Scientist: The target is a cupin type-2 domain-containing protein from Chloroflexota: MPIIKKTDILNDDSSGNIIKSLARGELGATNLTVSEITVPPGNAVNVHIHPGHEECMIILNGKFKSLMGDKTEMVESGDIIIAPDGVPHGLENISNNNATFIAIFPTIDVQREWV

The starting nanobody, numbered sequentially along the chain, is: QVQLQESGGGLVQAGGSLRLSCAASGSNVEDHYIGWYRQAPGKEREFVAGILRSSRISYADSVKGRFTISRDNAKNTVYLQMNSLKPEDTAVYYCAVYTAQRSSGSSSPPWLKIYWGQGTQVTVSS

Structure prediction before any mutation:
């Protein structure tokens, strides 16, 4: 029964964003992937689709310009976004500071295709 | 400049079928994510179906099992086959081509441009 200590969480900053793997198959999950993503000012999670599953995003800190399908909307800390299967979505950090959200996927086999 | 022209809308009785076409010019349909959206009177535009560059396909729950999206690269056209139509499917249907310039590393964020057709009316009578 895995407990993941905060000191054991590894950062991946190879994409220009900082991605912390909180839950994944490699860490003992069977039906979940959870990441914390920090987006520097002026950076974005580029528009993409998750074929075959949804994504839930919980905004922890900062503000984002959110694309969901054809609709753009401003989101801030405490807001929750549910991107359905097949719907294009992305987040752009419009603040002057790092902005952070939690991404939750109902699978250990995350599918992603960039637009 | 990408241009999109929808066709195939019309009036149909509930339970009937229509096939919508989205003919593209100025870009190849196989190089982009292409989506069908619809807008009913007094409602916001909503996602219906999409086909990815990889040819993977997604549908809104409300149309799954009834609608089929497909792509003909030789004709540069995307189709939406709509079967078992319901009055709730009454809307203007739009095709959309998503275009984006991808950046690698810590480059500036990509910019997105969505090209829309003019729409085609689908009316389903009860």
């Amino acid at each position: 029964m895995p407990i993941i200590k905060k000191t054991d969480i590894l950062n991946d900053d190879s994409s220009g964003n900082i991605i912390k793997s909180l839950a994944r198959g490699e860490l003992g999950a069977t039906n979940l992937t959870v990441s914390e993503i920090t987006v520097p000012p002026g950076n974005a999670v580029n528009v993409h689709i998750h074929p075959g599953h949804e994504e839930c995003m919980i905004i922890l800190n900062g503000k984002f310009k959110s694309l969901m399908g054809d609709k753009t909307e401003m989101v801030e800390s405490g807001d929750i976004i549910i991107a359905p299967d097949g719907v294009p979505h992305g987040l752009e950090n419009i603040s002057n500071n790092n902005a952070t959200f939690i991404a939750i996927f109902p699978t250990i086999d995350v599918q992603r295709e960039w637009v | 400049q990408v241009q999109l022209q929808e066709s195939g809308g019309g009036l149909v009785q509930a339970g009937g079928s229509l096939r919508l076409s989205c003919a593209a010019s100025g870009s190849n349909v196989e190089d982009h994510y292409i989506g069908w959206y619809r807008q009913a009177p007094g409602k916001e535009r909503e996602f219906v179906a999409g086909i990815l560059r990889s040819s993977r396909i997604s549908y809104a729950d409300s149309v799954k099992g009834r609608f089929t999206i497909s792509r003909d690269n030789a004709k540069n056209t995307v189709y939406l086959q709509m079967n078992s139509l319901k009055p709730e499917d009454t809307a203007v249907y739009y095709c959309a081509v998503y275009t984006a310039q991808r950046s690698s590393g810590s480059s500036s964020p990509p910019w997105l441009k969505i090209y829309w057709g003019q729409g085609t009316q689908v009316t389903v009578s009860s």

Colleague: Nothing here is measured in a lab; structures and outcomes alike are computed predictions.

Scientist: Does the p.Tyr98Arg mutant, in CDR3, hold onto the target as well as the starting design?

Colleague: No, it is predicted to hold on less well. Neither design has a reliable pose, so contacts cannot explain why. The start remains the baseline.

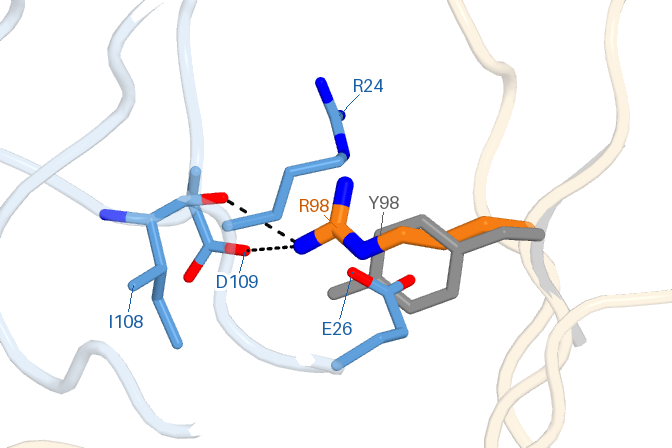
Superimposed designs show p.Tyr98Arg near target Arg24, Glu26, Ile108 and Asp109, with the old side chain gray, the new orange and target residues blue. Throughout, dashed lines are the polar contacts of just the one model drawn; the text follows the consensus of the predictions, so the two can differ.

Scientist: Should I prioritize p.Ser58Gln, in CDR2?

Colleague: No, predicted binding falls. The pose stays uncertain with this longer polar side chain, leaving no contact to blame.

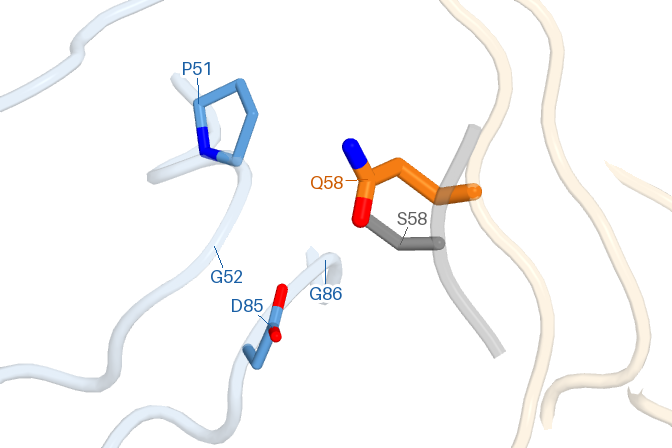
The p.Ser58Gln site with target Pro51, Gly52, Asp85 and Gly86.

Scientist: How would you categorise p.Arg56Gly, also in CDR2?

Colleague: Affinity-reducing, by prediction. It removes a positive charge and adds backbone flexibility, but without a trustworthy pose I cannot say whether either matters.

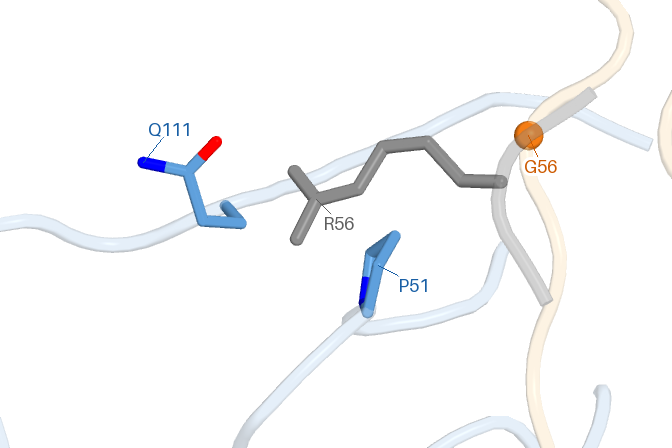
The p.Arg56Gly site with target Pro51 and Gln111.

Scientist: Does p.Gly105Leu, in CDR3, keep its hold?

Colleague: Yes, the modelled hold is even better, and it becomes the baseline. The design now adopts a credible pose, although Leu105 makes no consistent contact with the target. Replacing a flexible glycine may restrict the loop's shapes.

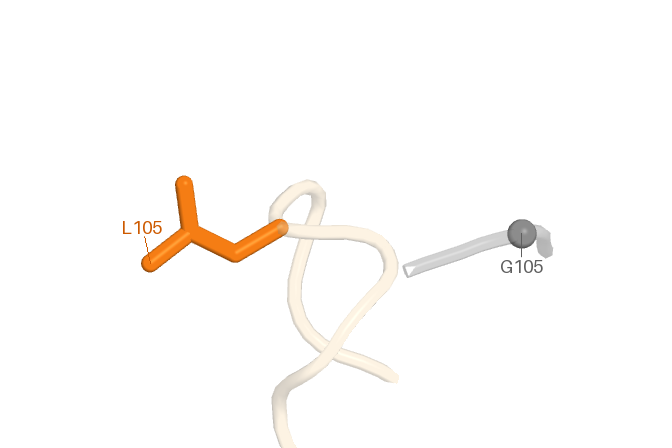
The p.Gly105Leu site in superimposed designs, with no target residue near enough to draw.

Scientist: Is p.Ser54Gly + p.Tyr59Phe + p.Tyr98Trp worth prioritizing?

Colleague: No, predicted binding falls sharply and the pose becomes unreliable. In the baseline's CDR2, Ser54 hydrogen-bonds to target Glu113, and Tyr59 just grazes target Asp85. Binder Tyr98 hydrogen-bonds to the target's Gly69 backbone and rests against its Pro88. Three hydroxyls disappear together, so no single mutation can be blamed.

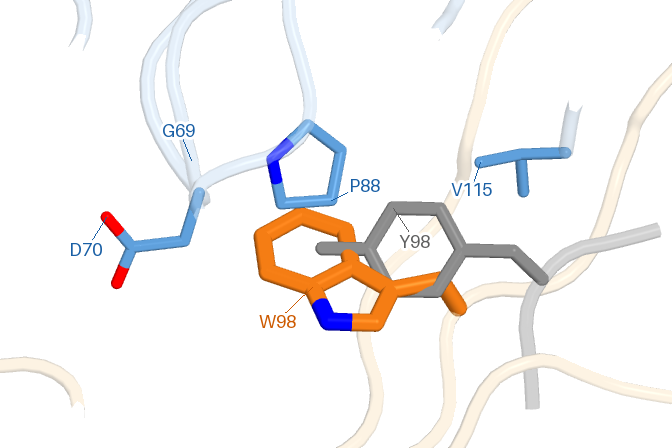
The p.Tyr98Trp site with target Gly69, Asp70, Pro88 and Val115.

Scientist: Which category fits p.Leu52Asn, in CDR2?

Colleague: Strongly affinity-reducing, as modelled. Leu52 packs against target Pro51 and Glu113, whereas the mutant has no dependable pose. In this baseline, a polar amide apparently cannot make up for that nonpolar packing.

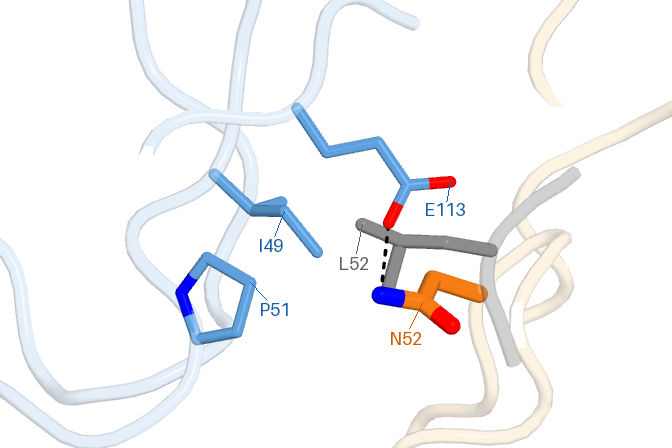
The p.Leu52Asn site with target Ile49, Pro51 and Glu113.

Scientist: Does p.Leu112Val, in CDR3, hold on as well as the baseline?

Colleague: Yes, it is predicted to hold on far better, so it is the new baseline. Leu112 lies against target Leu67, while Val112 meets target Val47 and Val115 instead. Elsewhere, framework Tyr37 gains packing against target Asp70, and binder Ser58 loses its packing against target Gly86. The shorter, still hydrophobic side chain may let the binder seat more comfortably.

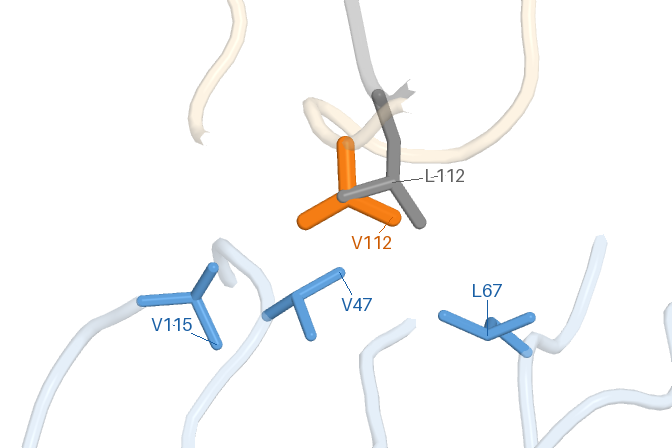
The p.Leu112Val site with target Val47, Leu67 and Val115.

Scientist: Should p.Ser54Gly + p.Tyr98Glu + p.Thr99Lys be a priority?

Colleague: No, expected binding drops steeply, with no convincing pose. The mutant removes the Ser54 hydroxyl that bonds to target Glu113 and the Tyr98 side chain that engages target Gly69 and Pro88. In CDR3, Thr99 only brushes target Val115. Two new charges near a largely nonpolar patch could hurt, but the effects cannot be separated.

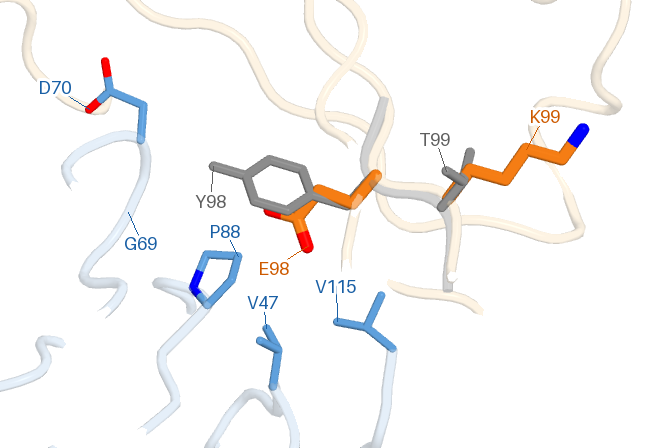
Superimposed designs show p.Tyr98Glu + p.Thr99Lys with target Val47, Gly69, Asp70, Pro88 and Val115.

Scientist: How do you classify p.Tyr98Phe?

Colleague: As strongly affinity-reducing in the prediction, with the pose lost. Phenylalanine keeps the ring that packs against target Pro88 and lacks only the hydroxyl. That suggests the hydrogen bond to the target's Gly69 backbone is central.

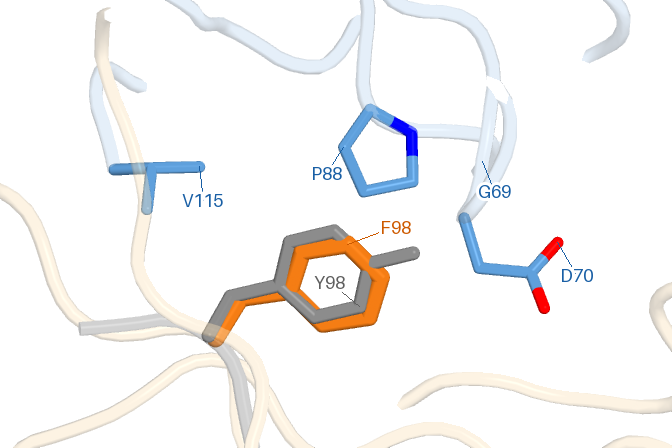
The p.Tyr98Phe site with target Gly69, Asp70, Pro88 and Val115.

Scientist: Does p.Gln101Ile + p.Ser103Leu + p.Pro110Thr, all in CDR3, still hold on?

Colleague: Yes, the computed hold improves, and all three carry forward. Position 101 makes no lasting contact either way. Leu103 packs against target Glu92, where serine had no stable partner. Pro110 only skims that glutamate, but Thr110 hydrogen-bonds to target Asn46 through both backbone and side chain, using an NH and a hydroxyl that proline lacks. Binder Trp111 also gains packing against target Val47, Lys65 and Gly90. The credit belongs to the set.

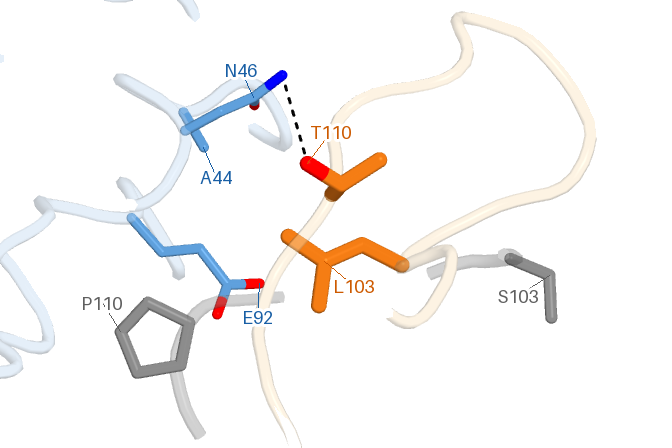
Superimposed designs show p.Ser103Leu + p.Pro110Thr with target Ala44, Asn46 and Glu92.

Scientist: Would you prioritize p.Leu52Asn + p.Ala100Val + p.Pro109Ala?

Colleague: Yes, predicted binding rises, making this the baseline. Leu52 by now packs against target Ile49, Pro51 and Glu113. Asn52 keeps the Ile49 contact and hydrogen-bonds to Glu113 and the Trp114 backbone. In CDR3, Val100 packs against target Val115, which alanine hardly reaches, and position 109 remains a glancing contact near target Asn46.

Binder Arg53 trades its hydrogen bonds with target Glu113 and Trp114 for one to the Val115 backbone. Binder Tyr33 gains packing against Val115, Tyr37 bonds to the target's Asp70 backbone, and framework Phe47 loses its packing against target Gly86. Since p.Leu52Asn alone is strongly unfavorable in an earlier baseline, its value probably depends on the accompanying or intervening mutations.

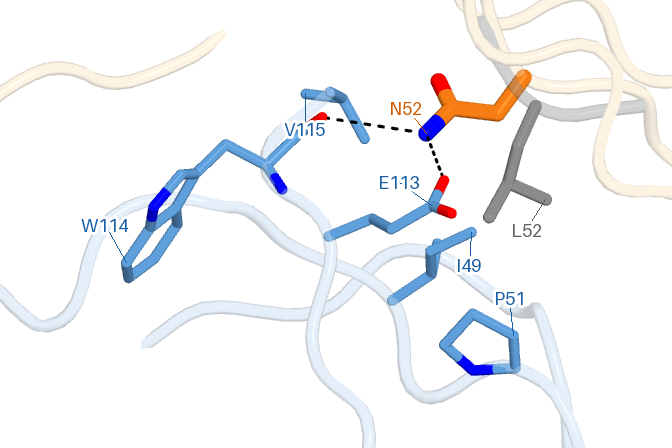
The p.Leu52Asn site with target Ile49, Pro51, Glu113, Trp114 and Val115.

Scientist: What category does p.Tyr98Ala fall into?

Colleague: Affinity-reducing, by a large predicted margin, and no reliable pose remains. A methyl group can neither bond to target Gly69 nor cover Pro88 as the ring does, which likely explains the loss.

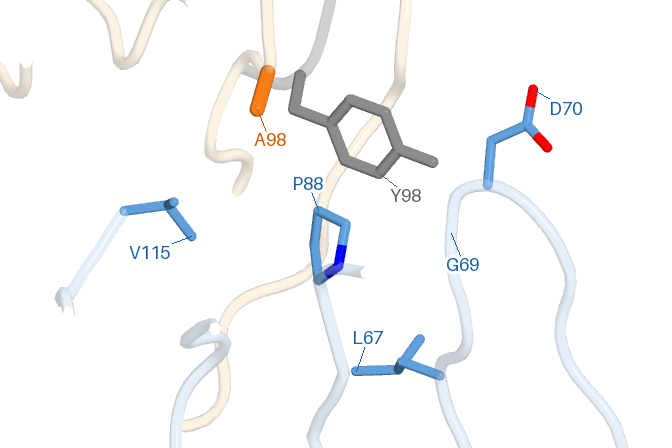
The p.Tyr98Ala site with target Leu67, Gly69, Asp70, Pro88 and Val115.

Scientist: Does p.Tyr33Lys + p.Arg53Gly + p.Leu103Lys hold on as well as the baseline?

Colleague: No, its modelled hold is far weaker and its pose uncertain. Tyr33, in CDR1, packs against target Ile49, Pro88 and Val115 and hydrogen-bonds to the Gly86 backbone. Arg53, in CDR2, bonds to and leans on target Val115, while Leu103 meets target Glu92. Lysine seems a poor substitute for a ring among nonpolar residues, though any of the three mutations could contribute.

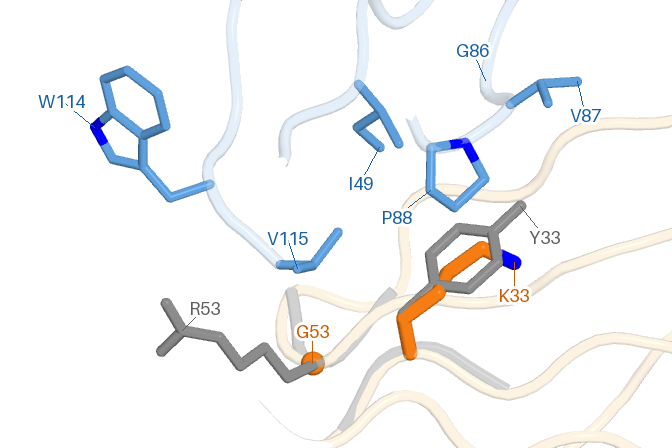
Superimposed designs show p.Tyr33Lys + p.Arg53Gly with target Ile49, Gly86, Val87, Pro88, Trp114 and Val115.

Scientist: Should I put p.Tyr98Trp + p.Leu103Tyr + p.Val112Gly high on my list?

Colleague: No, predicted binding falls a long way, again without a firm pose. Tryptophan lacks the Tyr98 hydroxyl, tyrosine puts a larger group where Leu103 meets target Glu92, and glycine removes the side chain touching target Val47. The result fits the other losses at position 98 without isolating a cause.

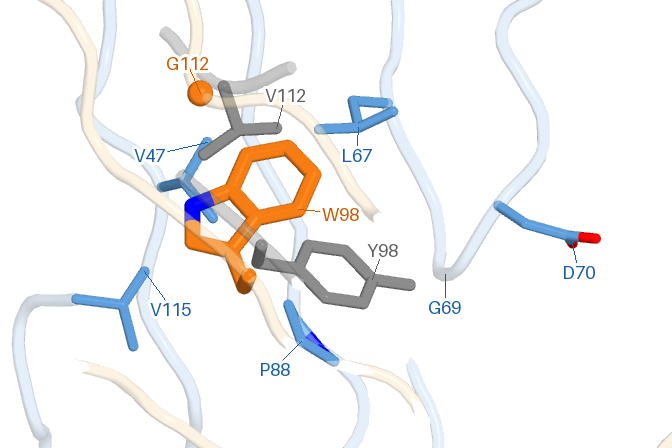
The p.Tyr98Trp + p.Val112Gly sites with target Val47, Leu67, Gly69, Asp70, Pro88 and Val115.

Scientist: How would you categorise p.Ser58Thr?

Colleague: About affinity-neutral, as computed, so the baseline keeps serine. Ser58 hydrogen-bonds to target Asp85 and packs against Gly86, while threonine packs against both without that bond. The added packing may offset the loss.

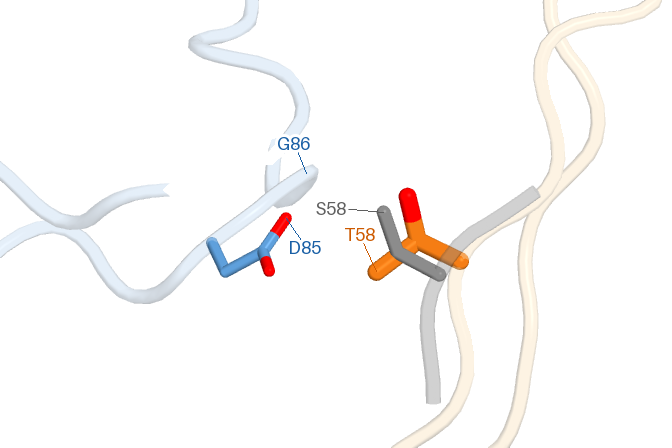
The p.Ser58Thr site with target Asp85 and Gly86.

Scientist: Which design comes out best overall?

Colleague: The one carrying p.Leu52Asn + p.Ala100Val + p.Gln101Ile + p.Ser103Leu + p.Gly105Leu + p.Pro109Ala + p.Pro110Thr + p.Leu112Val. It has a confidently modelled interface and is predicted to bind far better than the start.

Its sequence is: QVQLQESGGGLVQAGGSLRLSCAASGSNVEDHYIGWYRQAPGKEREFVAGINRSSRISYADSVKGRFTISRDNAKNTVYLQMNSLKPEDTAVYYCAVYTVIRLSLSSSATWVKIYWGQGTQVTVSS

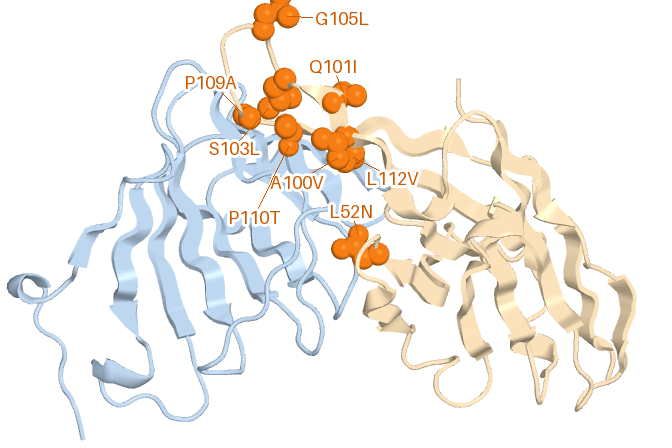
The final complex, with the target pale blue, the binder pale orange and side chains differing from the start as orange spheres.

Scientist: So what does this target want from a binder?

Colleague: The predictions favor tyrosines at binder positions 98 and 33, each packing against target Pro88 and hydrogen-bonding to the target's backbone. The evidence is clearest at 98, where even phenylalanine fares badly.

In CDR3 they favor hydrophobic side chains: a compact Val112 against target Val47, Val100 against Val115, and Trp111 spread over Val47, Lys65, Leu67 and Gly90 to Glu92. Binder Leu103 and Thr110 add packing against target Glu92 and hydrogen bonds to Asn46, while Leu105 seems to help indirectly.

In CDR2 the favored design is polar. Asn52 and Ser54 hydrogen-bond to target Glu113, Arg56 forms a salt bridge with it, Arg53 holds target Val115, and position 58 accepts serine or threonine. The framework contributes too, with Tyr37, Trp116 and a salt-bridging Arg45 gathered around target Asp70.

The predictions argue against replacing Tyr98 and against assuming that Asn52 suits every background. More tentatively, they discourage combinations that swap contacting side chains for glycine or put charges against the target's nonpolar patch.